The target is a response regulator from Actinomycetota, possibly a single domain of the protein.

Target sequence: MNRRVLIIDDHPIVRAGLQTALINANFVVCAHAASKSEAIAQIAHTNPNLILLDLNLPDGSGFEVANWVREISDEIGIVILTLNDSPELLLAALSAQVSGFVLKSAPISEVIATLERALITPLSFTASGLHKALKAKERLPNLSSREFEVLTILATGKSTKEIARQLYLGEPTIKTHLANIYRKLEVNNRISAVTVARDNSWLSE

The starting design is an 80-residue minibinder with three helices: SSSGSSEARRRYIRRLLENVFANRKRIMRRVVEKYGPDSPEAEAMQEEARLIVRLGFMLGGLSAEELAEFLAFFREVRRR

A model of the two together, with the target as the first chain:
Amino acid sequence: MNRRVLIIDDHPIVRAGLQTALINANFVVCAHAASKSEAIAQIAHTNPNLILLDLNLPDGSGFEVANWVREISDEIGIVILTLNDSPELLLAALSAQVSGFVLKSAPISEVIATLERALITPLSFTASGLHKALKAKERLPNLSSREFEVLTILATGKSTKEIARQLYLGEPTIKTHLANIYRKLEVNNRISAVTVARDNSWLSE
Amino acid sequence: SSSGSSEARRRYIRRLLENVFANRKRIMRRVVEKYGPDSPEAEAMQEEARLIVRLGFMLGGLSAEELAEFLAFFREVRRR
């Protein structure tokens, strides 16, 4: 219903293509911006409720625009549109409290769906969306989230009892997680598990 | 592992994680106040925190202790 989008990208052809697609999907494109400074002016002038934002701007990063918006509004939906993604860009997007992150190569239907979700839940970057992004870029072993958490604590030198206490679980449950970790990493003991994780840069130096 | 470039990257990734968790901590307090610490809503946020730490792990540069601290602090917020 109230779908007023500001398109921020320094390429006129890209902006024109996005505008056509969004109008066809019943969005109102209330303004365009080709730079960070222009984006800030247009947000103040046109009061959009959605921002479709390129990361590469001539006068700064699109994350700078996102950070500025979040200083004044938790309600504006912010969707990053980018040529590539990476775990670092995803973490930066989460840090900037954006609503979504879409590749420029993605079908326009994905851009539209992401904008629709961003309008409803502008601060949410849902667990399912985060999980999907991690699967697309995953080079990690096939450990569950709980198994990875156990491995992380194991690397600090804590005993099975201490891990169980810290996680509010029984010792038998921790032993089961450890057995699964060792099997998945193809090791026999904690020292080898931690060594493998560090050798593959899953844990820091 | 003591190169200036490596240490600068470590501080950058840690800063990003600190920002993410500061925001999530605020939200978790409100979720716990409204729904309780054992609610499905609080558990969903805890699972999200585990995934965020996993993302930080993929980027490298942080120690096991640093990664565990984020989850421990977040669990503490949930239980208070």

Every structure and every effect on binding described here comes from computational prediction, and none is measured.

Binder helix 1 lies along a target helix. Its I13, L16, L17 and V20 cover target L91, A92, L94 and S95, while R9 forms a salt bridge with target E88 and N19 hydrogen-bonds to target S95. On helix 2, L51, L55, M58 and L59 meet a largely nonpolar surface including target P87, L91, L130 and L134. Binder F57 rests against target L140, F148, W202 and L203, and helix 3 reaches target E149, A155 and T156. This design is the first reference, and each variant is made from the reference current at the time.

## Variant 1: A68S

A68S, in helix 3, is predicted to be tolerated, with no clear gain. The alanine grazes target T152, and the serine adds only glancing contact with I153 and T156. Elsewhere, binder L55 loses its packing against target L91. The reference stays.

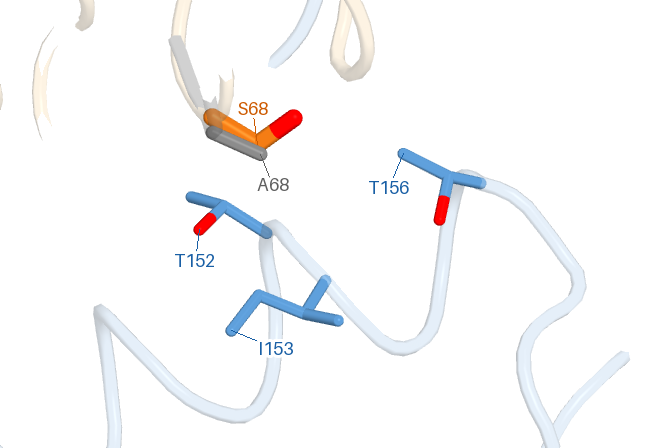
Binder A68S near target T152, I153 and T156, with the old side chain gray, the new one orange and target residues blue. Dashes in these pictures mark polar contacts in a single prediction; only those that persist from model to model count as bonds in the text.

## Variant 2: L16F and L55F

With L16F and L55F together, predicted binding is much weaker. In the reference, L16 covers target L91 and A92, and L55 sits among target P87, L90, L91 and L134. The variant cannot be placed reliably on the target. The rings may be too bulky for these sites, though their effects are not separated here.

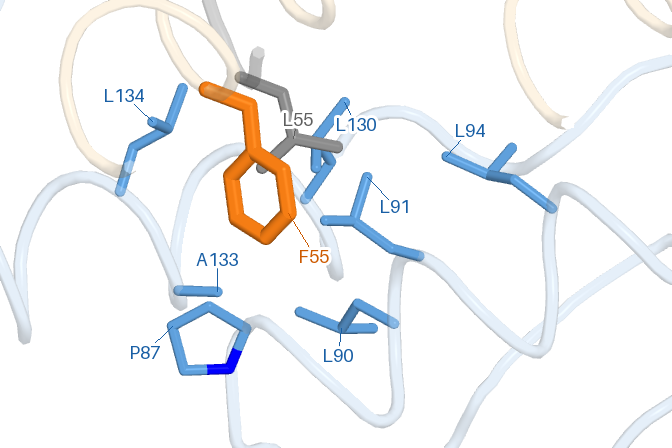
Binder L55F with target P87, L90, L91 and L134 among its neighbours.

## Variant 3: L16W

L16W is predicted to be damaging. The leucine's packing on target L91 and A92 gives way to an uncertain binding arrangement. A large indole plausibly does not fit where the two helices meet.

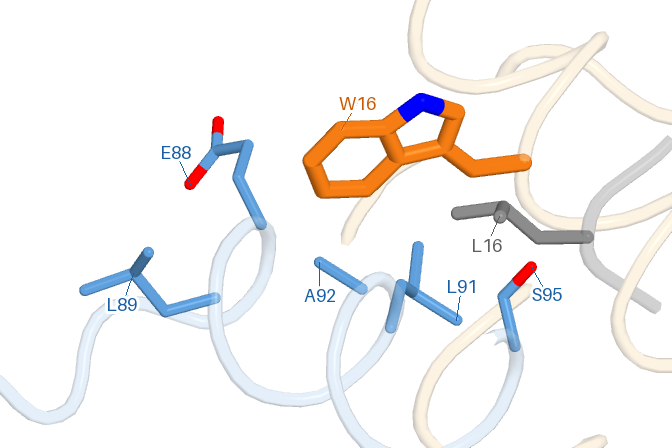
Binder L16W beside target E88, L89, L91, A92 and S95.

## Variant 4: V20L and L59K

The modelled interface deteriorates with V20L and L59K. V20 had touched target L94 and S95, and L59 target P87, E88 and L91, but no dependable pose remains. Although lysine could in principle pair with E88, it also brings charge to a nonpolar patch. Either that or the extra bulk at position 20 could be responsible.

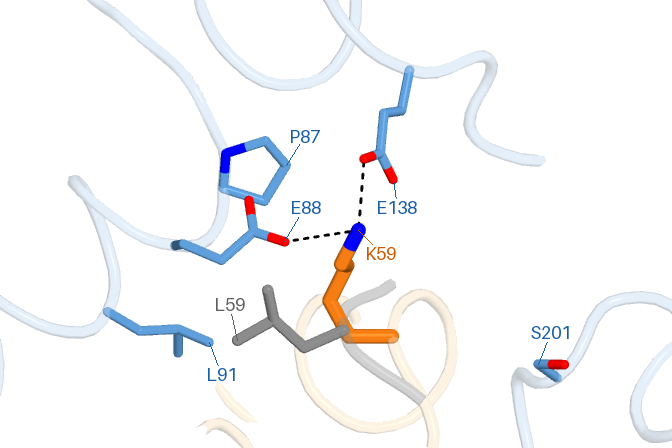
Binder L59K near target P87, E88 and L91.

## Variant 5: L16F

L16F alone makes predicted binding weaker. Replacing the leucine over target L91 and A92 again leaves the binder's placement unresolved, which suggests little room for an aromatic ring. The larger loss in variant 2 implies that L55F adds harm there.

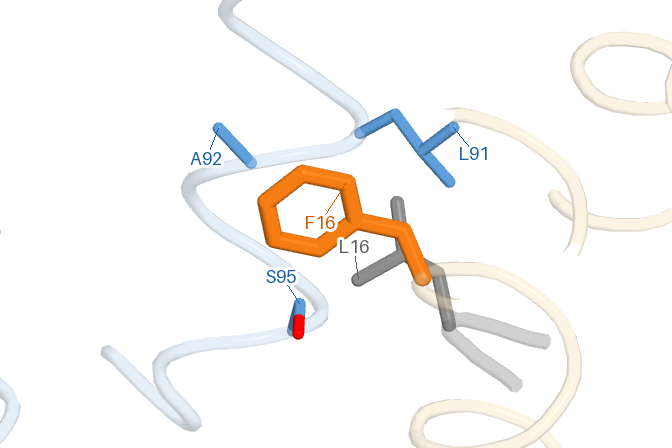
Binder L16F with target L91, A92 and S95.

## Variant 6: V20S and L51D

V20S with L51D leaves predicted binding about the same. S20 still touches target L94 and hydrogen-bonds to the backbone of S95. D51 keeps target L130 and L134, loses H131 and gains a hydrogen bond to S145. These polar bonds, with some new packing elsewhere, may offset the lost nonpolar surface. Neither substitution is kept.

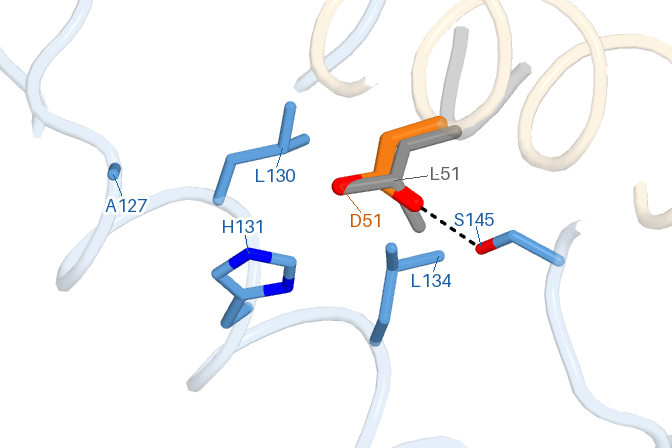
Binder L51D among target A127, L130, H131, L134 and S145.

## Variant 7: F57D

F57D, in helix 2, is predicted to be advantageous. The ring's packing against target L140, F148, W202 and L203 disappears, and the aspartate finds no lasting partner. The binder shifts: its R30 gains a salt bridge to target D74, while Y12 leaves target E88, and E47 and R50 lose contacts with target S145. Removing the ring may free the binder to settle more favorably. This variant becomes the reference.

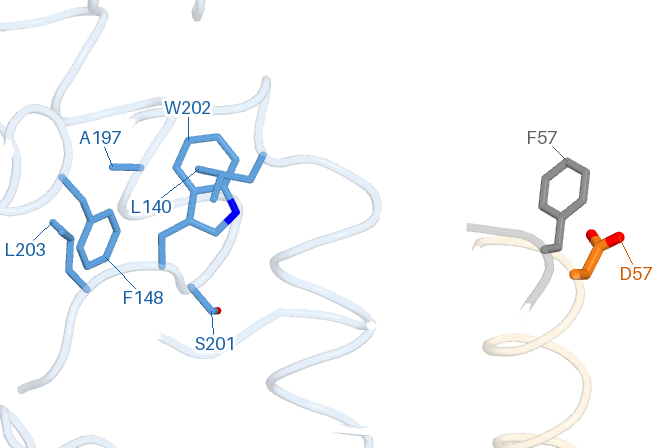
Binder F57D near target L140, F148, W202 and L203.

## Variant 8: N19Y

Predicted binding is weaker with N19Y. In the reference, this helix 1 asparagine hydrogen-bonds to both the backbone and the side chain of target S95, whereas tyrosine only leans against it. Losing those bonds probably outweighs new packing between binder M58 and target L134.

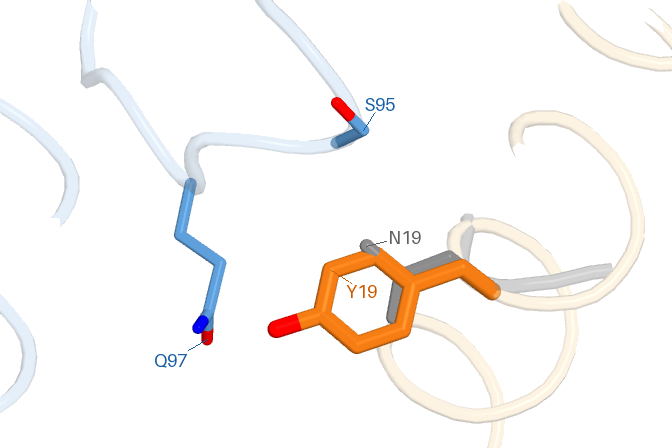
Binder N19Y beside target S95 and Q97, with the old binder laid onto the new pose.

## Variant 9: V20I

With V20I, the modelled interface deteriorates. Isoleucine retains target L94 and S95 and also reaches L91, but binder L59 loses contact with target E88. The added methyl group may disturb a close fit, consistent with the outcomes of the pairs containing V20S and V20L.

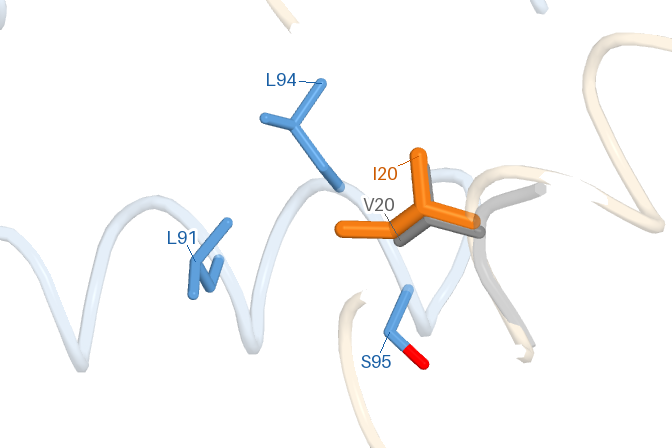
Binder V20I with target L91, L94 and S95.

## Variant 10: I13D

I13D, in helix 1, is predicted to be damaging. Isoleucine touches target E88 and L91, and aspartate keeps only L91. Binder L16 also loses target A92, and N19 loses its bonds to target S95, although contacts appear at target L94, Q97 and F125. A carboxylate beside acidic E88 and nonpolar L91 may push the helix out of place.

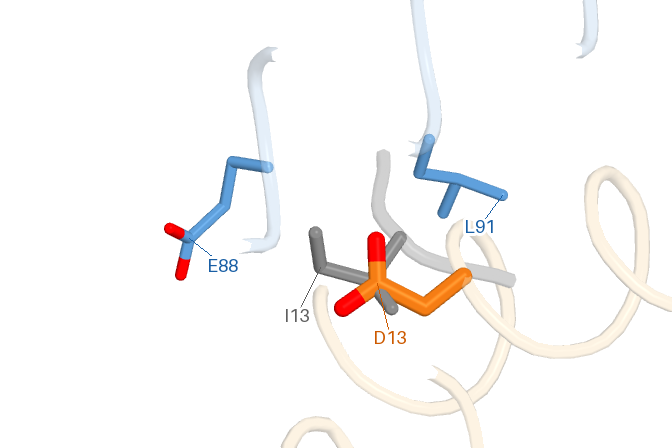
Binder I13D next to target E88 and L91.

## Variant 11: I27L

I27L makes predicted binding stronger. Both side chains reach from helix 1 to L123 in a target loop, so the contacts do not explain the gain, though leucine's greater preference for helices may contribute. The new reference carries F57D and I27L.

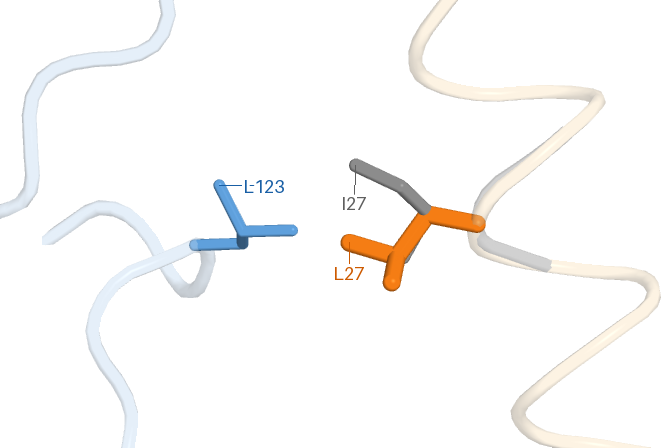
Binder I27L beside target L123, with the old binder laid onto the new pose.

## Variant 12: R30E and I52N

Combining R30E and I52N is predicted to be severely damaging. In the current reference, R30 only brushes target D74 and L123, and I52 lightly touches target L94. The variant has no trustworthy pose. Glutamate could repel D74, and asparagine could disrupt nonpolar packing near L94 or within the binder, but neither effect is isolated.

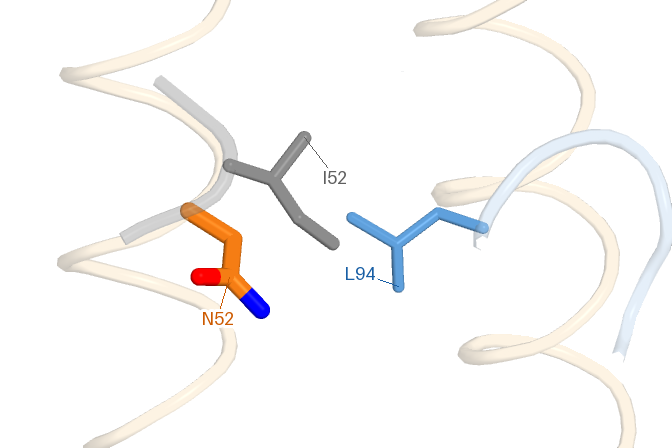
Binder I52N near target L94, with the variant laid onto the earlier design's pose.

## Variant 13: M45R and D57L

The modelled interface improves with M45R and D57L, both in helix 2. The pose shifts, and R45 just reaches target S124, where methionine had no stable contact. Position 57 has no persistent partner before or after. These contacts do not account for the gain, and neither substitution can be credited alone. The result does suggest that variant 7 owed more to losing the ring than to gaining a charge. Both substitutions join I27L in the reference.

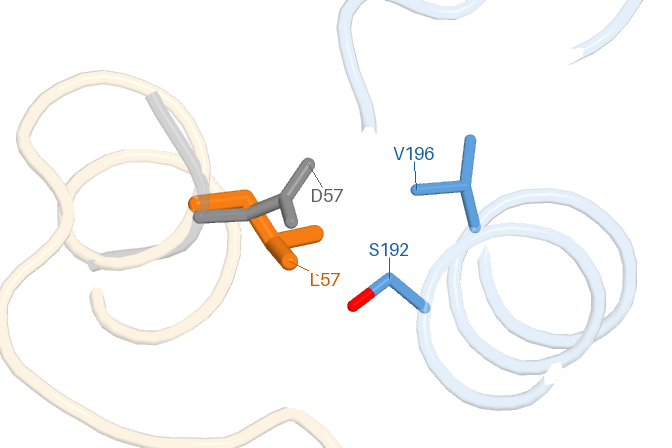
Binder D57L with target S192 and V196, with the old binder laid onto the new pose.

## Variant 14: R50Q and L55A

R50Q with L55A gives far weaker predicted binding. Position 50 goes from no stable contact to skimming target S145 and E149. A55 keeps target L91 but no longer reaches P87, L90 or L134, and binder I13 loses L91. Emptying the leucine's hydrophobic site is the likelier cause, although L55A is not tested alone.

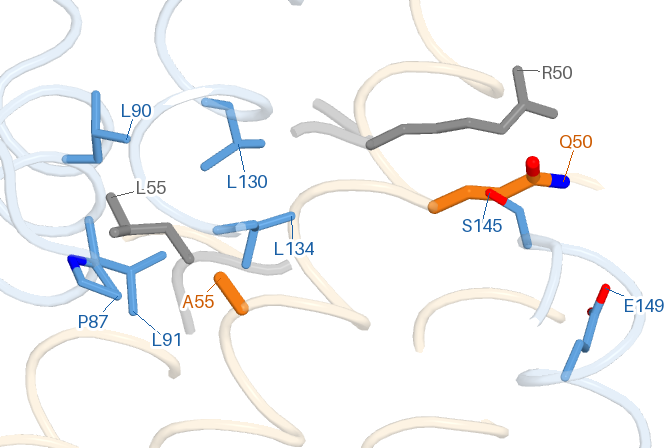
Binder L55A and R50Q with target P87, L90, L91, L134, S145 and E149.

## Variant 15: L62M

The modelled interface deteriorates sharply with L62M. L62 lies in the loop between helices 2 and 3 and has no lasting target contact in the reference, yet methionine leaves the binding mode uncertain. Contacts offer no explanation, though the leucine may help organize the binder's own fold.

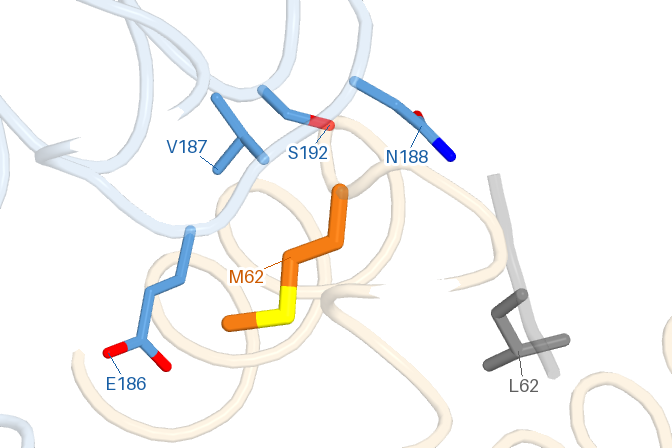
Binder L62M near target E186, V187, N188 and S192, with the variant laid onto the earlier design's pose.

## Variant 16: L62M and R75D

When L62M is paired with R75D in helix 3, predicted binding is again much weaker. Neither original residue holds onto the target in the reference, and no reliable complex emerges. Because L62M alone produces a large loss, R75D can only be said not to rescue it.

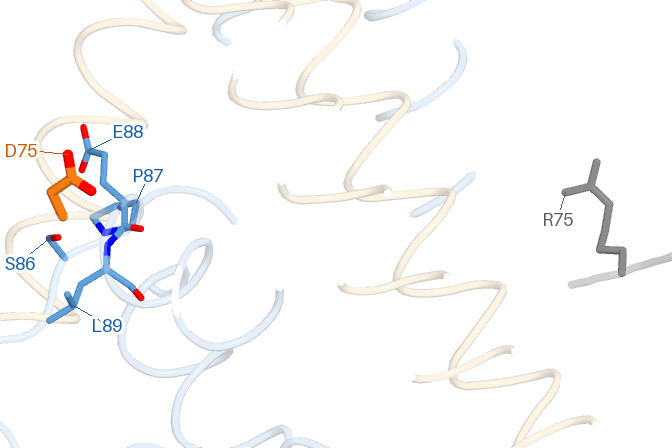
Binder R75D with target S86, P87, E88 and L89, with the variant laid onto the earlier design's pose.

## Variant 17: R26Q

R26Q is predicted to be neutral. The helix 1 arginine makes only a faint contact with target Q97, and glutamine loses it, suggesting that this contact contributes little. The reference is unchanged.

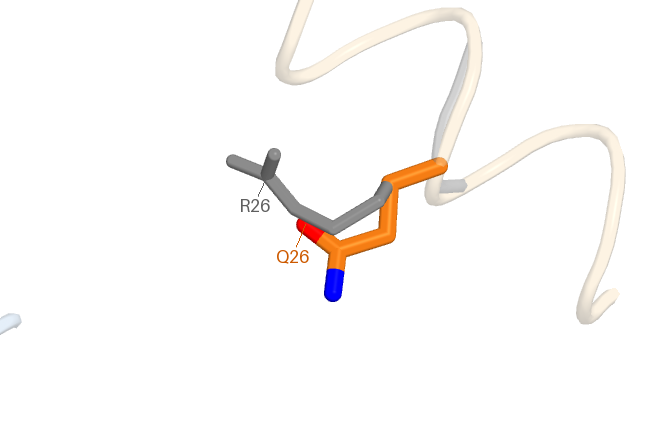
Binder R26Q, with the old binder laid onto the new pose and no target residue close enough to draw.

## The final design

The best design is variant 13, which differs from the start by I27L, M45R and F57L. Its predicted binding is much stronger than that of the starting design, and its interface is modelled with confidence.

Final sequence: SSSGSSEARRRYIRRLLENVFANRKRLMRRVVEKYGPDSPEAEARQEEARLIVRLGLMLGGLSAEELAEFLAFFREVRRR

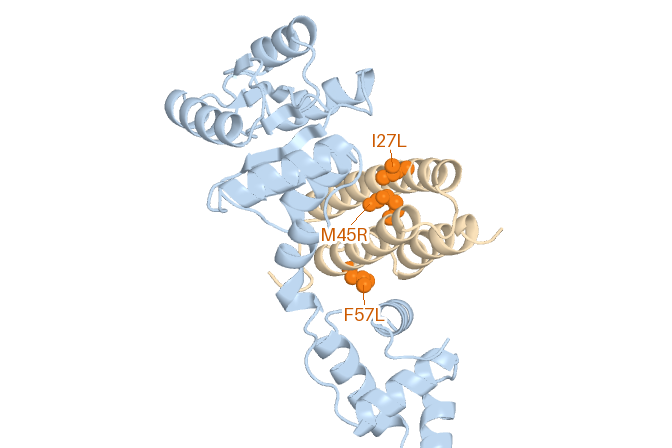
The final complex, with the target pale blue, the binder pale orange and side chains that differ from the start as orange spheres.

## What this target wants

The predictions favor aliphatic side chains over the target's helical patch of P87, L90, L91, L94, L130 and L134. Binder I13, L16, L17 and V20 cover it from helix 1, and L51, I52, L55, M58 and L59 from helix 2. Size appears to matter: leucine suits positions 16 and 55, and a small residue suits 20. Position 51 may be more permissive, since it accepts aspartate alongside V20S in the starting pose.

Around this patch, the favored design pairs R9 with target E88, N19 with target S95, L27 with target L123, and R30 with target D74. It also keeps L62 in the loop and does without the ring at 57, despite the contacts that ring made.

The predictions argue against aromatics at binder positions 16 and 19, aspartate at 13, isoleucine at 20 and methionine at 62. With less certainty, because the evidence comes from paired substitutions, they also disfavor alanine or phenylalanine at 55, lysine at 59, glutamate at 30 and asparagine at 52.